# An antibody Fv against subtilisin inhibitor-like protein 12

The target is subtilisin inhibitor-like protein 12 from Streptomyces hygroscopicus. Its site is a face of β-strands and adjoining loops, where small aliphatic residues and threonines lie beside glutamates and arginines.

Target sequence: SLYPASALVLTVGHGADAATAEVQRAVTLSCRPTPTGTHPAPAQACAELHSVGGALGLLRTGAEPGRMCTKEWRPITVTAEGVWDGRRVSYEHTFANNCFKNAAPTTVFEF

Starting Fv: VH: QVQLVQSGAEVKKPGASVKVSCKAFGYGSLRYGIHWVRQAPGQGLEWVGWIAMLVPMTNYAQKFQGRVTMTRDTSISTAYMELSRLRSDDTAVYYCARLSSGITGLAIWGQGTMVTVSS VL: DIQMTQSPSSVSASVGDRVTIACRASESIDKELNWYQQRPGKAPQLLIYAASSLASGVPSRFSGSGSGTDFTLTINSLQPEDFATYYCQQDLQLPLTFGGGTKLEIK

Predicted starting complex, target first:
């Protein structure tokens, strides 16, 4: 194939880890040849992933300066699984609560 | 803990199809897809493909493209692998496997399903 | 596809020995390397992930090392239950690919 796969399953769920979290939403995101999928903003999400070369660990998940959240533990765990340019993706990250998730600059998990 | 339980052994003639099931039991999330790996008698391990459980997404090894179809039924936490136009060299044990949280290797394996293709 | 080469294909050893198994990738896979143990008639079991991290419940006599293209699995003080076949496997990219296996036999 001339089009190496860049396609991910993305999830958001309530819970402290990917194995036990209650999945709230799951979407597809395909970035080659053009952004598509059930993600609500595929072009923006794909552009962000391109900016980090598909290395989801480089996504900016920390709260933006000036955004204030309580430290209440109501964890939200996000995951990505699939491929980017043929490379396997298996990623998870846990936010302390929804405020921290909303305060993060990354748009990949905004769905 | 999560367990993967597969359907029983199958004996098939060349040209037929086989459909193997893999049911997840116990605590766990359907977030992780199911990998399929086969092993011919006395030989090593070969990846067949992967299927997501929560959305319609699959990846197949090029060798199997056009002969393998993976499906799932989330209501019973079950993944399926169907291999068509069977040949004698498809004789193998077929395993399903998946990741576990925080571990990047295939941590959870089914018991395997022997598929024998003989004329 | 990334080819994985294991050596040796078999090794004979005694209980208490230290055994080292090598695995080489055809291109750099950073630390995206797993090791599995497979006993006769059983499914593989994950021993090591990310080149050097022990999977849950795996005895500390097992260790993994390496990065890039060259990796090793070491078993310190071999036990009777360790006689099995060992496989390395890269998970940097699809298709996932496995080494040819190393059969560890009792001397």
């Amino acid at each position: 194939s001339l089009y190496p796969a860049s396609a991910l399953v993305l999830t958001v769920g309530h819970g402290a880890d990917a194995a036990t979290a209650e999945v709230q939403r799951a979407v597809t995101l395909s970035c080659r040849p053009t952004p598509t999928g059930t993600h609500p903003a595929p072009a923006q999400a794909c552009a962000e992933l391109h900016s980090v070369g598909g290395a989801l660990g480089l996504l900016r998940t920390g709260a933006e300066p000036g955004r204030m959240c309580t430290k209440e533990w109501r964890p939200i765990t996000v995951t990505a699984e699939g491929v980017w340019d043929g490379r396997r993706v298996s990623y998870e990250h846990t936010f302390a609560n929804n405020c921290f998730k909303n305060a993060a600059p990354t748009t990949v998990f905004e769905f | 803990q999560v367990q993967l339980v597969q359907s029983g052994a199958e004996v098939k003639k060349p040209g037929a199809s086989v459909k193997v099931s893999c049911k997840a039991f116990g605590y766990g999330s359907l977030r992780y897809g199911i990998h399929w790996v086969r092993q011919a008698p006395g030989q090593g391990l070969e990846w067949v493909g992967w299927i997501a459980m929560l959305v319609p997404m699959t990846n197949y090894a090029q060798k199997f493209q056009g002969r393998v179809t993976m499906t799932r039924d989330t209501s019973i936490s079950t993944a399926y692998m169907e291999l068509s136009r069977l040949r004698s060299d498809d004789t193998a044990v077929y395993y399903c496997a998946r990741l576990s949280s925080g571990i990047t290797g295939l941590a959870i394996w089914g018991q395997g399903t022997m598929v024998t293709v003989s004329s | 596809d990334i080819q994985m080469t294991q050596s040796p294909s078999s090794v004979s050893a005694s209980v208490g020995d230290r055994v080292t198994i090598a695995c080489r990738a055809s291109e750099s896979i950073d630390k995206e390397l797993n090791w599995y143990q497979q006993r006769p008639g059983k499914a593989p079991q994950l021993l090591i992930y990310a080149a050097s991290s022990l999977a849950s419940g795996v005895p500390s006599r097992f260790s993994g090392s390496g990065s890039g293209t060259d990796f090793t699995l070491t078993i310190n003080s071999l036990q009777p239950e360790d006689f099995a076949t060992y496989y390395c496997q890269q998970d940097l990219q699809l298709p996932l690919t496995f080494g040819g296996g190393t059969k560890l036999e009792i001397k």

Residues are numbered sequentially along each chain, without an antibody numbering scheme. Binder residues are labelled heavy or light. Every structure here is predicted, and every outcome is inferred from those predictions rather than measured.

Initially, CDR-H2 covers the patch around target Val9, Ala26 and Thr28. CDR-H1 and CDR-H3 meet the target's Ala18–Ala19 loop and Glu92, while CDR-L3 follows the target loop from Val83 to Arg88. Each trial applies one or more swaps to the template, the best design so far, and is judged against it.

## Trial 1: heavy p.Tyr32His

Histidine at heavy position 32 is predicted to be very harmful. The original CDR-H1 tyrosine rests against target Ala18 and hydrogen-bonds to target Glu92. Histidine has a shorter reach, but the variant cannot be placed reliably, so the cause remains uncertain.

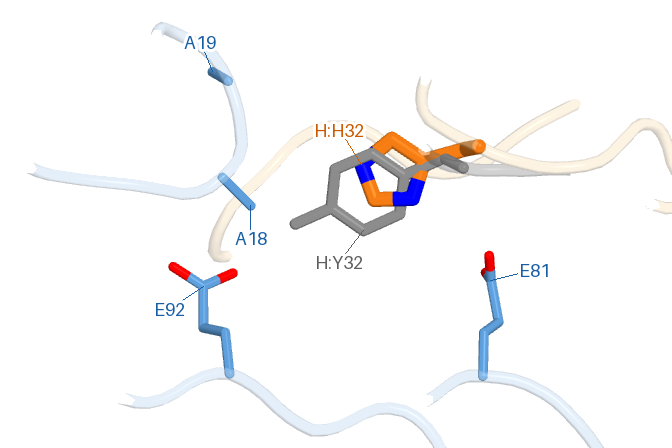
Heavy p.Tyr32His, with the old side chain gray, the new one orange, and target Ala18, Ala19, Glu81 and Glu92 blue. In every panel, a dashed line is a polar contact in that particular model; the text goes by what most predictions agree on, which may be fewer bonds.

## Trial 2: light p.Leu94Val

With valine at light position 94, the design ranks higher and becomes the template. Like leucine, this CDR-L3 residue contacts target Val83 and shares a backbone hydrogen bond with target Gly86. It also nestles against that glycine, and light Leu96 gains contact with target Arg88. The shorter side chain may let the loops fit more closely.

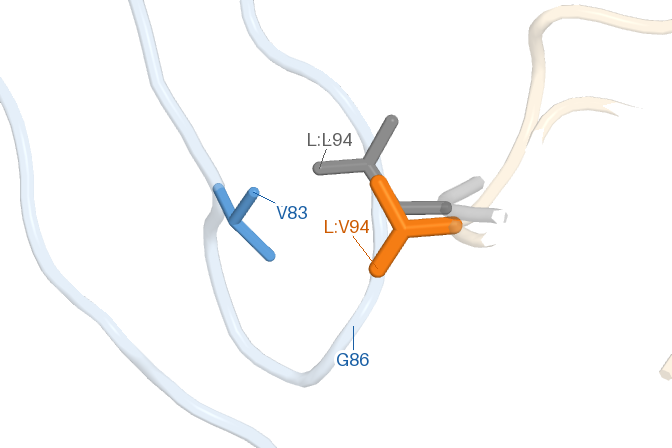
Light p.Leu94Val with target Val83 and Gly86.

## Trial 3: heavy p.Ser29Trp / heavy p.Met57Ser / light p.Asp91Trp

Together these swaps rank far lower. In the template, heavy Ser29 bonds backbone to backbone with target Ala19, heavy Met57 lies across target Ala7, Leu8, Val9 and Thr28, and light Asp91 forms a salt bridge with target Arg88. No dependable complex emerges for the variant. Lost nonpolar surface, lost charge and added bulk could each contribute.

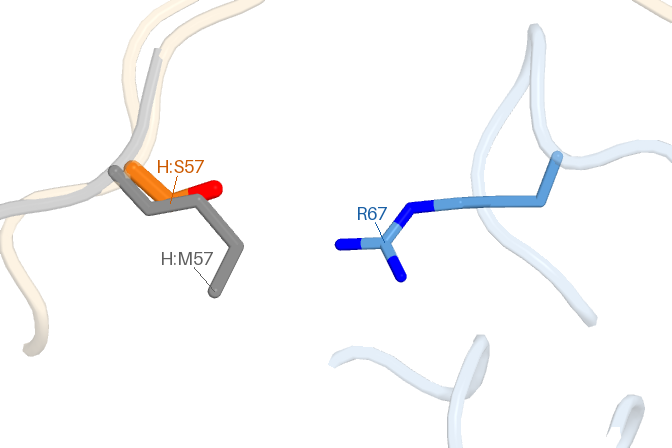
Heavy p.Met57Ser with target Arg67, the old binder superimposed on the new pose.

## Trial 4: light p.Asp91Tyr

Tyrosine at light position 91 is predicted to be harmful. The salt bridge to target Arg88 gives way to a glancing contact, and light Leu96 loses that arginine too. A new salt bridge from light Glu32 to target Arg87 apparently does not compensate. Target Arg88 may prefer an acidic neighbour to a bulky neutral ring.

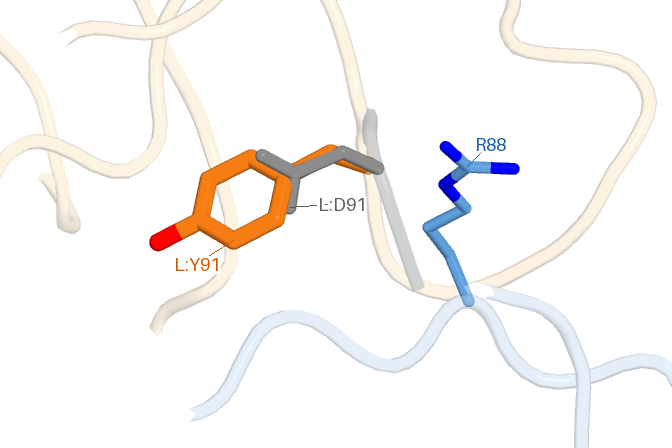
Light p.Asp91Tyr with target Arg88.

## Trial 5: heavy p.Arg31Ile / heavy p.Tyr32His / light p.Asp91Glu

This combination ranks higher, and all three swaps enter the template. Heavy Ile31 gives up arginine's hydrogen bond to target Thr11 but stays against target Ala18, Val23 and Thr79, whose methyl groups suit an aliphatic partner. Heavy His32 only grazes target Ala18 and Glu81, and light Glu91 keeps the charge without the salt bridge. Meanwhile, heavy His35 gains a hydrogen bond to target Arg88.

No single swap can take the credit. Since the histidine swap alone ranks far lower in trial 1, its effect appears to depend on the surrounding sequence.

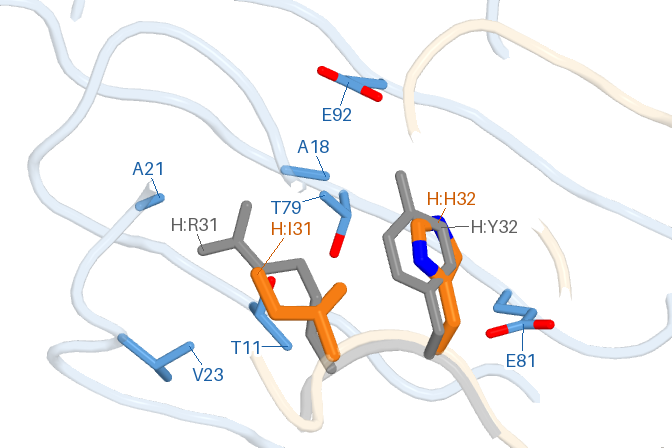
Heavy p.Arg31Ile / heavy p.Tyr32His with target Thr11, Ala18, Val23, Thr79, Glu81 and Glu92.

## Trial 6: heavy p.Ser101Asp

Aspartate at heavy position 101 ranks far lower. The CDR-H3 serine sits against target Ala18 and Ala19 and hydrogen-bonds to target Glu92. Aspartate keeps both alanine contacts but bonds to the target Ala19 backbone instead. The bonds from heavy His35 to target Arg88 and heavy Trp50 to target Glu81 also disappear. A carboxylate cannot replace a hydroxyl as a donor, and it probably repels target Glu92.

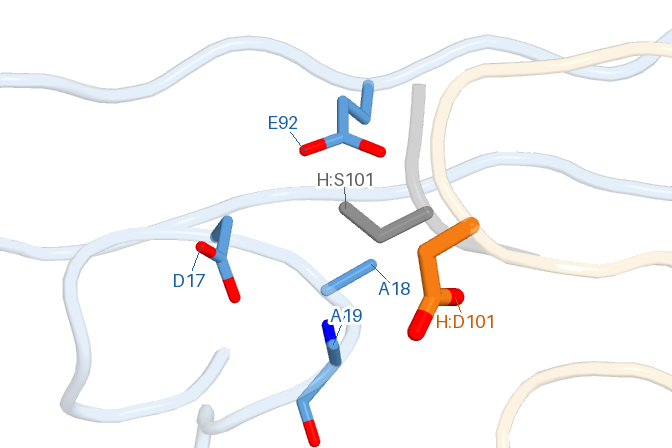
Heavy p.Ser101Asp with target Asp17, Ala18, Ala19 and Glu92.

## Trial 7: heavy p.His32Tyr / light p.Glu91Asp / light p.Val94Leu

Restoring these starting residues is predicted to be harmful. Light Asp91 recovers its salt bridge to target Arg88, light Leu94 reaches target Tyr3, and heavy Tyr32 meets target Ala18 without regaining its bond to target Glu92. However, heavy His35 and Trp50 lose their hydrogen bonds to target Arg88 and Glu81, respectively. The local gains seem to be outweighed by losses nearby.

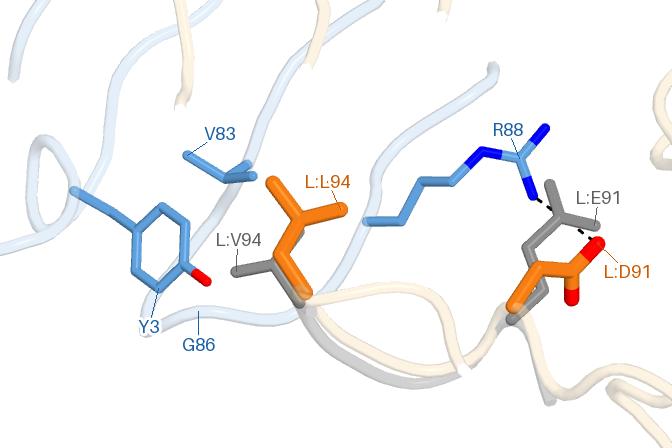
Light p.Val94Leu / light p.Glu91Asp with target Tyr3, Val83, Gly86 and Arg88.

## Trial 8: heavy p.Ser29Phe / heavy p.Ser101His / light p.Leu92Tyr

The design carrying these three rings ranks far lower. Beforehand, heavy Ser29 has no consistent partner, heavy Ser101 bonds to target Glu92, and light Leu92 pairs its backbone with that of target Arg88. The variant's placement is uncertain. Crowding at heavy position 101 is plausible, though the other swaps may matter too.

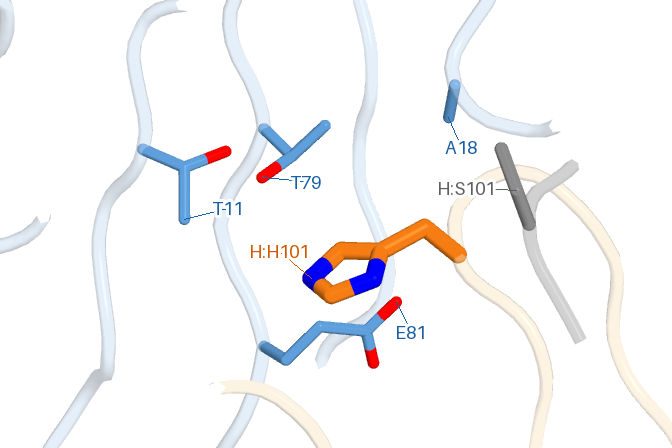
Heavy p.Ser101His with target Thr11, Ala18, Thr79 and Glu81, the old binder overlaid on the new pose.

## Trial 9: heavy p.Ser101Met

On its own, methionine at heavy position 101 is predicted to be very harmful. It lacks the hydroxyl that serine offers target Glu92 and may be too long for the space beside target Ala18 and Ala19. The modelled complex is too uncertain to confirm this.

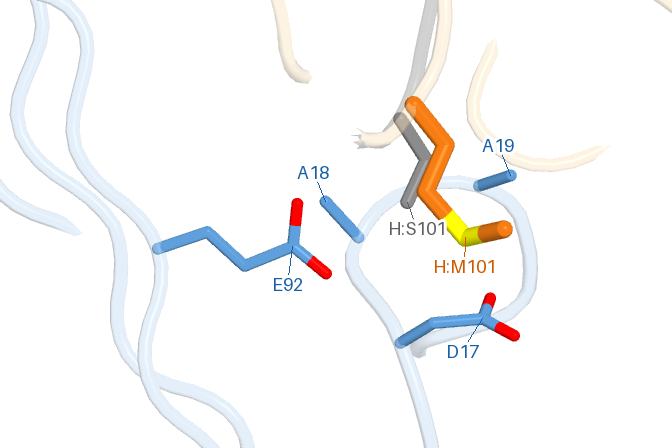
Heavy p.Ser101Met with target Asp17, Ala18, Ala19 and Glu92.

## Trial 10: heavy p.His32Asn / heavy p.Ala52Phe / heavy p.Ser101Phe

This set ranks far below the template. Heavy Asn32 gains a hydrogen bond to target Glu81, and heavy Phe52 extends alanine's contact with target Val9 to target Glu81 and Gly82. Yet that glutamate loses its bonds to the heavy Gly33 backbone and heavy Trp50. Heavy Phe101 stays against the target alanines with no bond to target Glu92. The added bulk appears to disrupt the polar network.

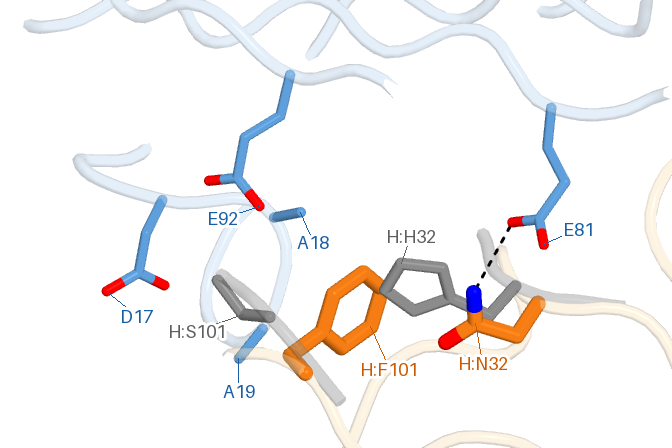
Heavy p.Ser101Phe / heavy p.His32Asn with target Asp17, Ala18, Ala19, Glu81 and Glu92.

## Trial 11: heavy p.Ser101Leu

Leucine at heavy position 101 is predicted to be strongly harmful. No trustworthy arrangement replaces serine's contacts with target Ala18, Ala19 and Glu92. Alongside the aspartate and methionine results, this suggests a preference for a small hydrogen-bond donor.

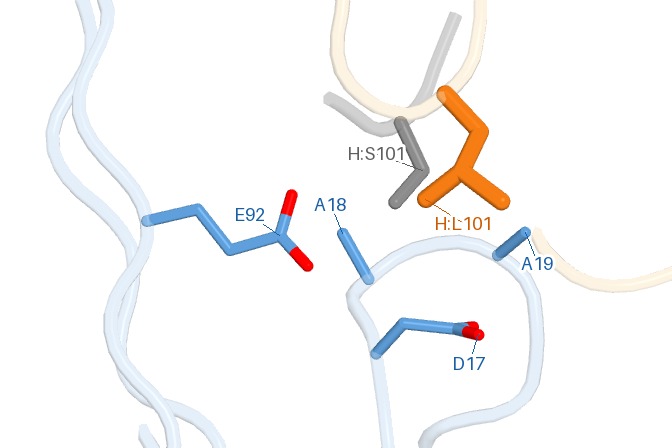
Heavy p.Ser101Leu with target Asp17, Ala18, Ala19 and Glu92.

## Trial 12: heavy p.Ser29Trp / heavy p.Asn59Met / heavy p.Ser101Met

With these swaps, the design ranks far lower. Heavy Trp29, like serine, finds no lasting partner. Heavy Met59 spreads over target Tyr3, Gly82 and Val83, where asparagine only brushes the valine. Heavy Met101 contacts target Asp17 and Ala19 but forfeits the bond to target Glu92, and heavy Trp50 loses its bond to target Glu81. Extra nonpolar contact seems a poor substitute.

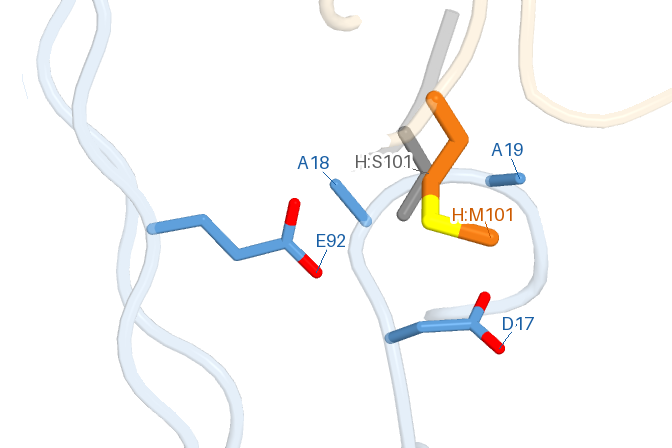
Heavy p.Ser101Met with target Asp17, Ala18, Ala19 and Glu92.

## Trial 13: heavy p.Ile31Leu / heavy p.Leu54Lys / light p.Gln93Glu

The combined change is predicted to be very harmful. In the template, heavy Ile31 and Leu54 share target Val23, with the leucine also covering target Ala26, while light Gln93 skims target Gly86, Arg87 and Arg88. Placing a charged lysine on the nonpolar patch could be costly, but without a reliable structure or separate swaps the cause is unresolved.

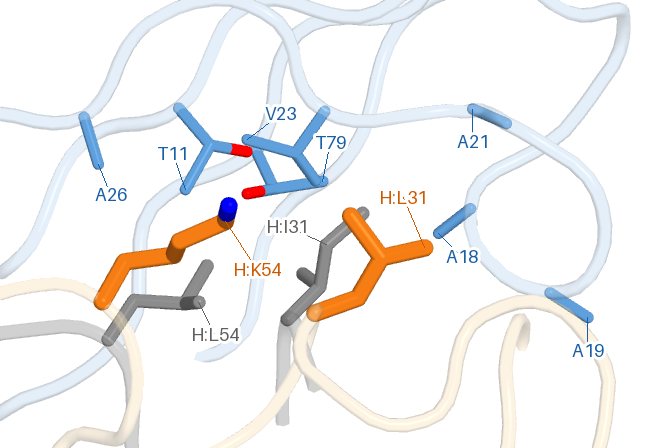
Heavy p.Ile31Leu / heavy p.Leu54Lys with target residues including Ala18, Val23, Ala26 and Thr79.

## Trial 14: heavy p.Gly28Ser

Serine at heavy position 28 is predicted to be slightly helpful and joins the template. Glycine makes marginal contact with target Ala19, and serine has no stable partner. Neighbouring heavy Ser29, however, gains a hydrogen bond to the target Ala18 backbone. The benefit may be indirect, arising from a less flexible CDR-H1.

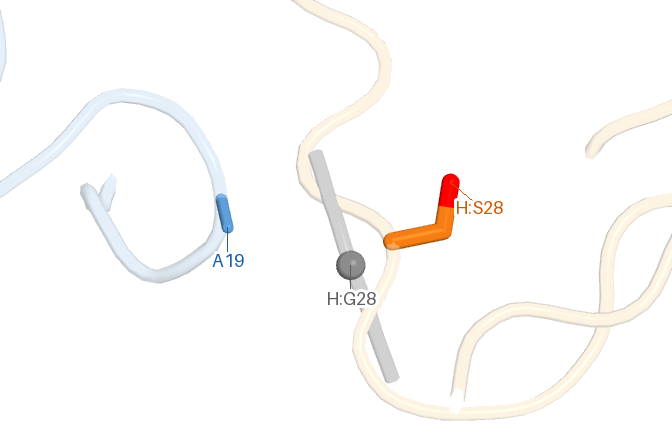
Heavy p.Gly28Ser with target Ala19.

## Trial 15: heavy p.Val55Leu / heavy p.Asn59Arg / light p.Gln93Ala

This variant ranks far lower, and the Fv adopts a different pose. Heavy position 55 leaves target Val9, Ala26 and Thr28 for target Ala47 and Glu48. Heavy Arg59 bonds to target Leu58, Thr61 and Pro105, and light Ala93 grazes target Gly57 and Arg60, both having left the target's Val83–Arg88 loop. These relocated contacts do not reveal which swap disfavors the original site.

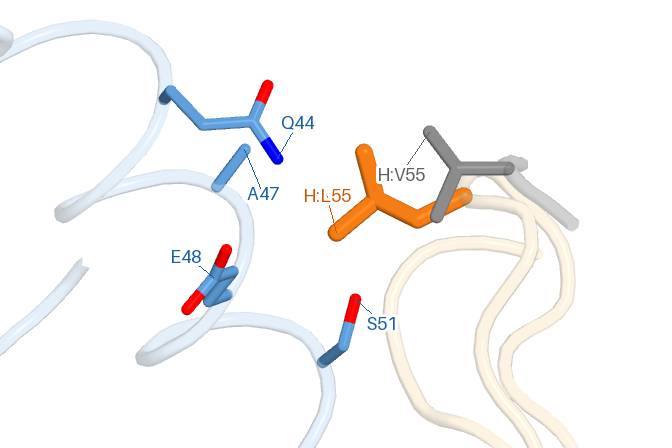
Heavy p.Val55Leu with target Gln44, Ala47, Glu48 and Ser51, the old binder superimposed on the new pose.

## The resulting design

The best design is the template from trial 14, which ranks far higher than the start and has a confidently predicted interface. It carries heavy p.Gly28Ser / heavy p.Arg31Ile / heavy p.Tyr32His / light p.Asp91Glu / light p.Leu94Val.

Final Fv: VH: QVQLVQSGAEVKKPGASVKVSCKAFGYSSLIHGIHWVRQAPGQGLEWVGWIAMLVPMTNYAQKFQGRVTMTRDTSISTAYMELSRLRSDDTAVYYCARLSSGITGLAIWGQGTMVTVSS VL: DIQMTQSPSSVSASVGDRVTIACRASESIDKELNWYQQRPGKAPQLLIYAASSLASGVPSRFSGSGSGTDFTLTINSLQPEDFATYYCQQELQVPLTFGGGTKLEIK

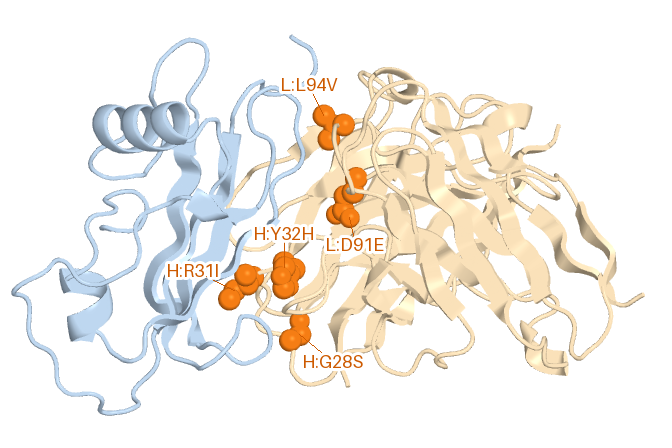
The final complex, with the target pale blue, the binder pale orange and side chains that differ from the start as orange spheres.

## What this target wants from a binder

The predictions favor nonpolar side chains over the target's strands. Heavy Ile31, Leu54, Val55 and Met57 cover the surface around target Val9, Val23, Ala26 and Thr28, although none is varied alone.

Beside that patch, they favor well-placed hydrogen bonds. The clearest preference is for small, polar serine at heavy position 101, facing target Glu92. Heavy Trp50 and the heavy Gly33 backbone engage target Glu81, and heavy His35 engages target Arg88.

In CDR-L3, the favored arrangement pairs the backbones of light positions 92 and 94 with target Arg88 and Gly86. Compact valine suits light position 94, and an acidic residue suits light position 91, even without a salt bridge.

The predictions disfavor acidic or larger side chains at heavy position 101, aromatic rings at light position 91, and new contacts gained at the expense of the existing bonds to target Glu81 and Glu92.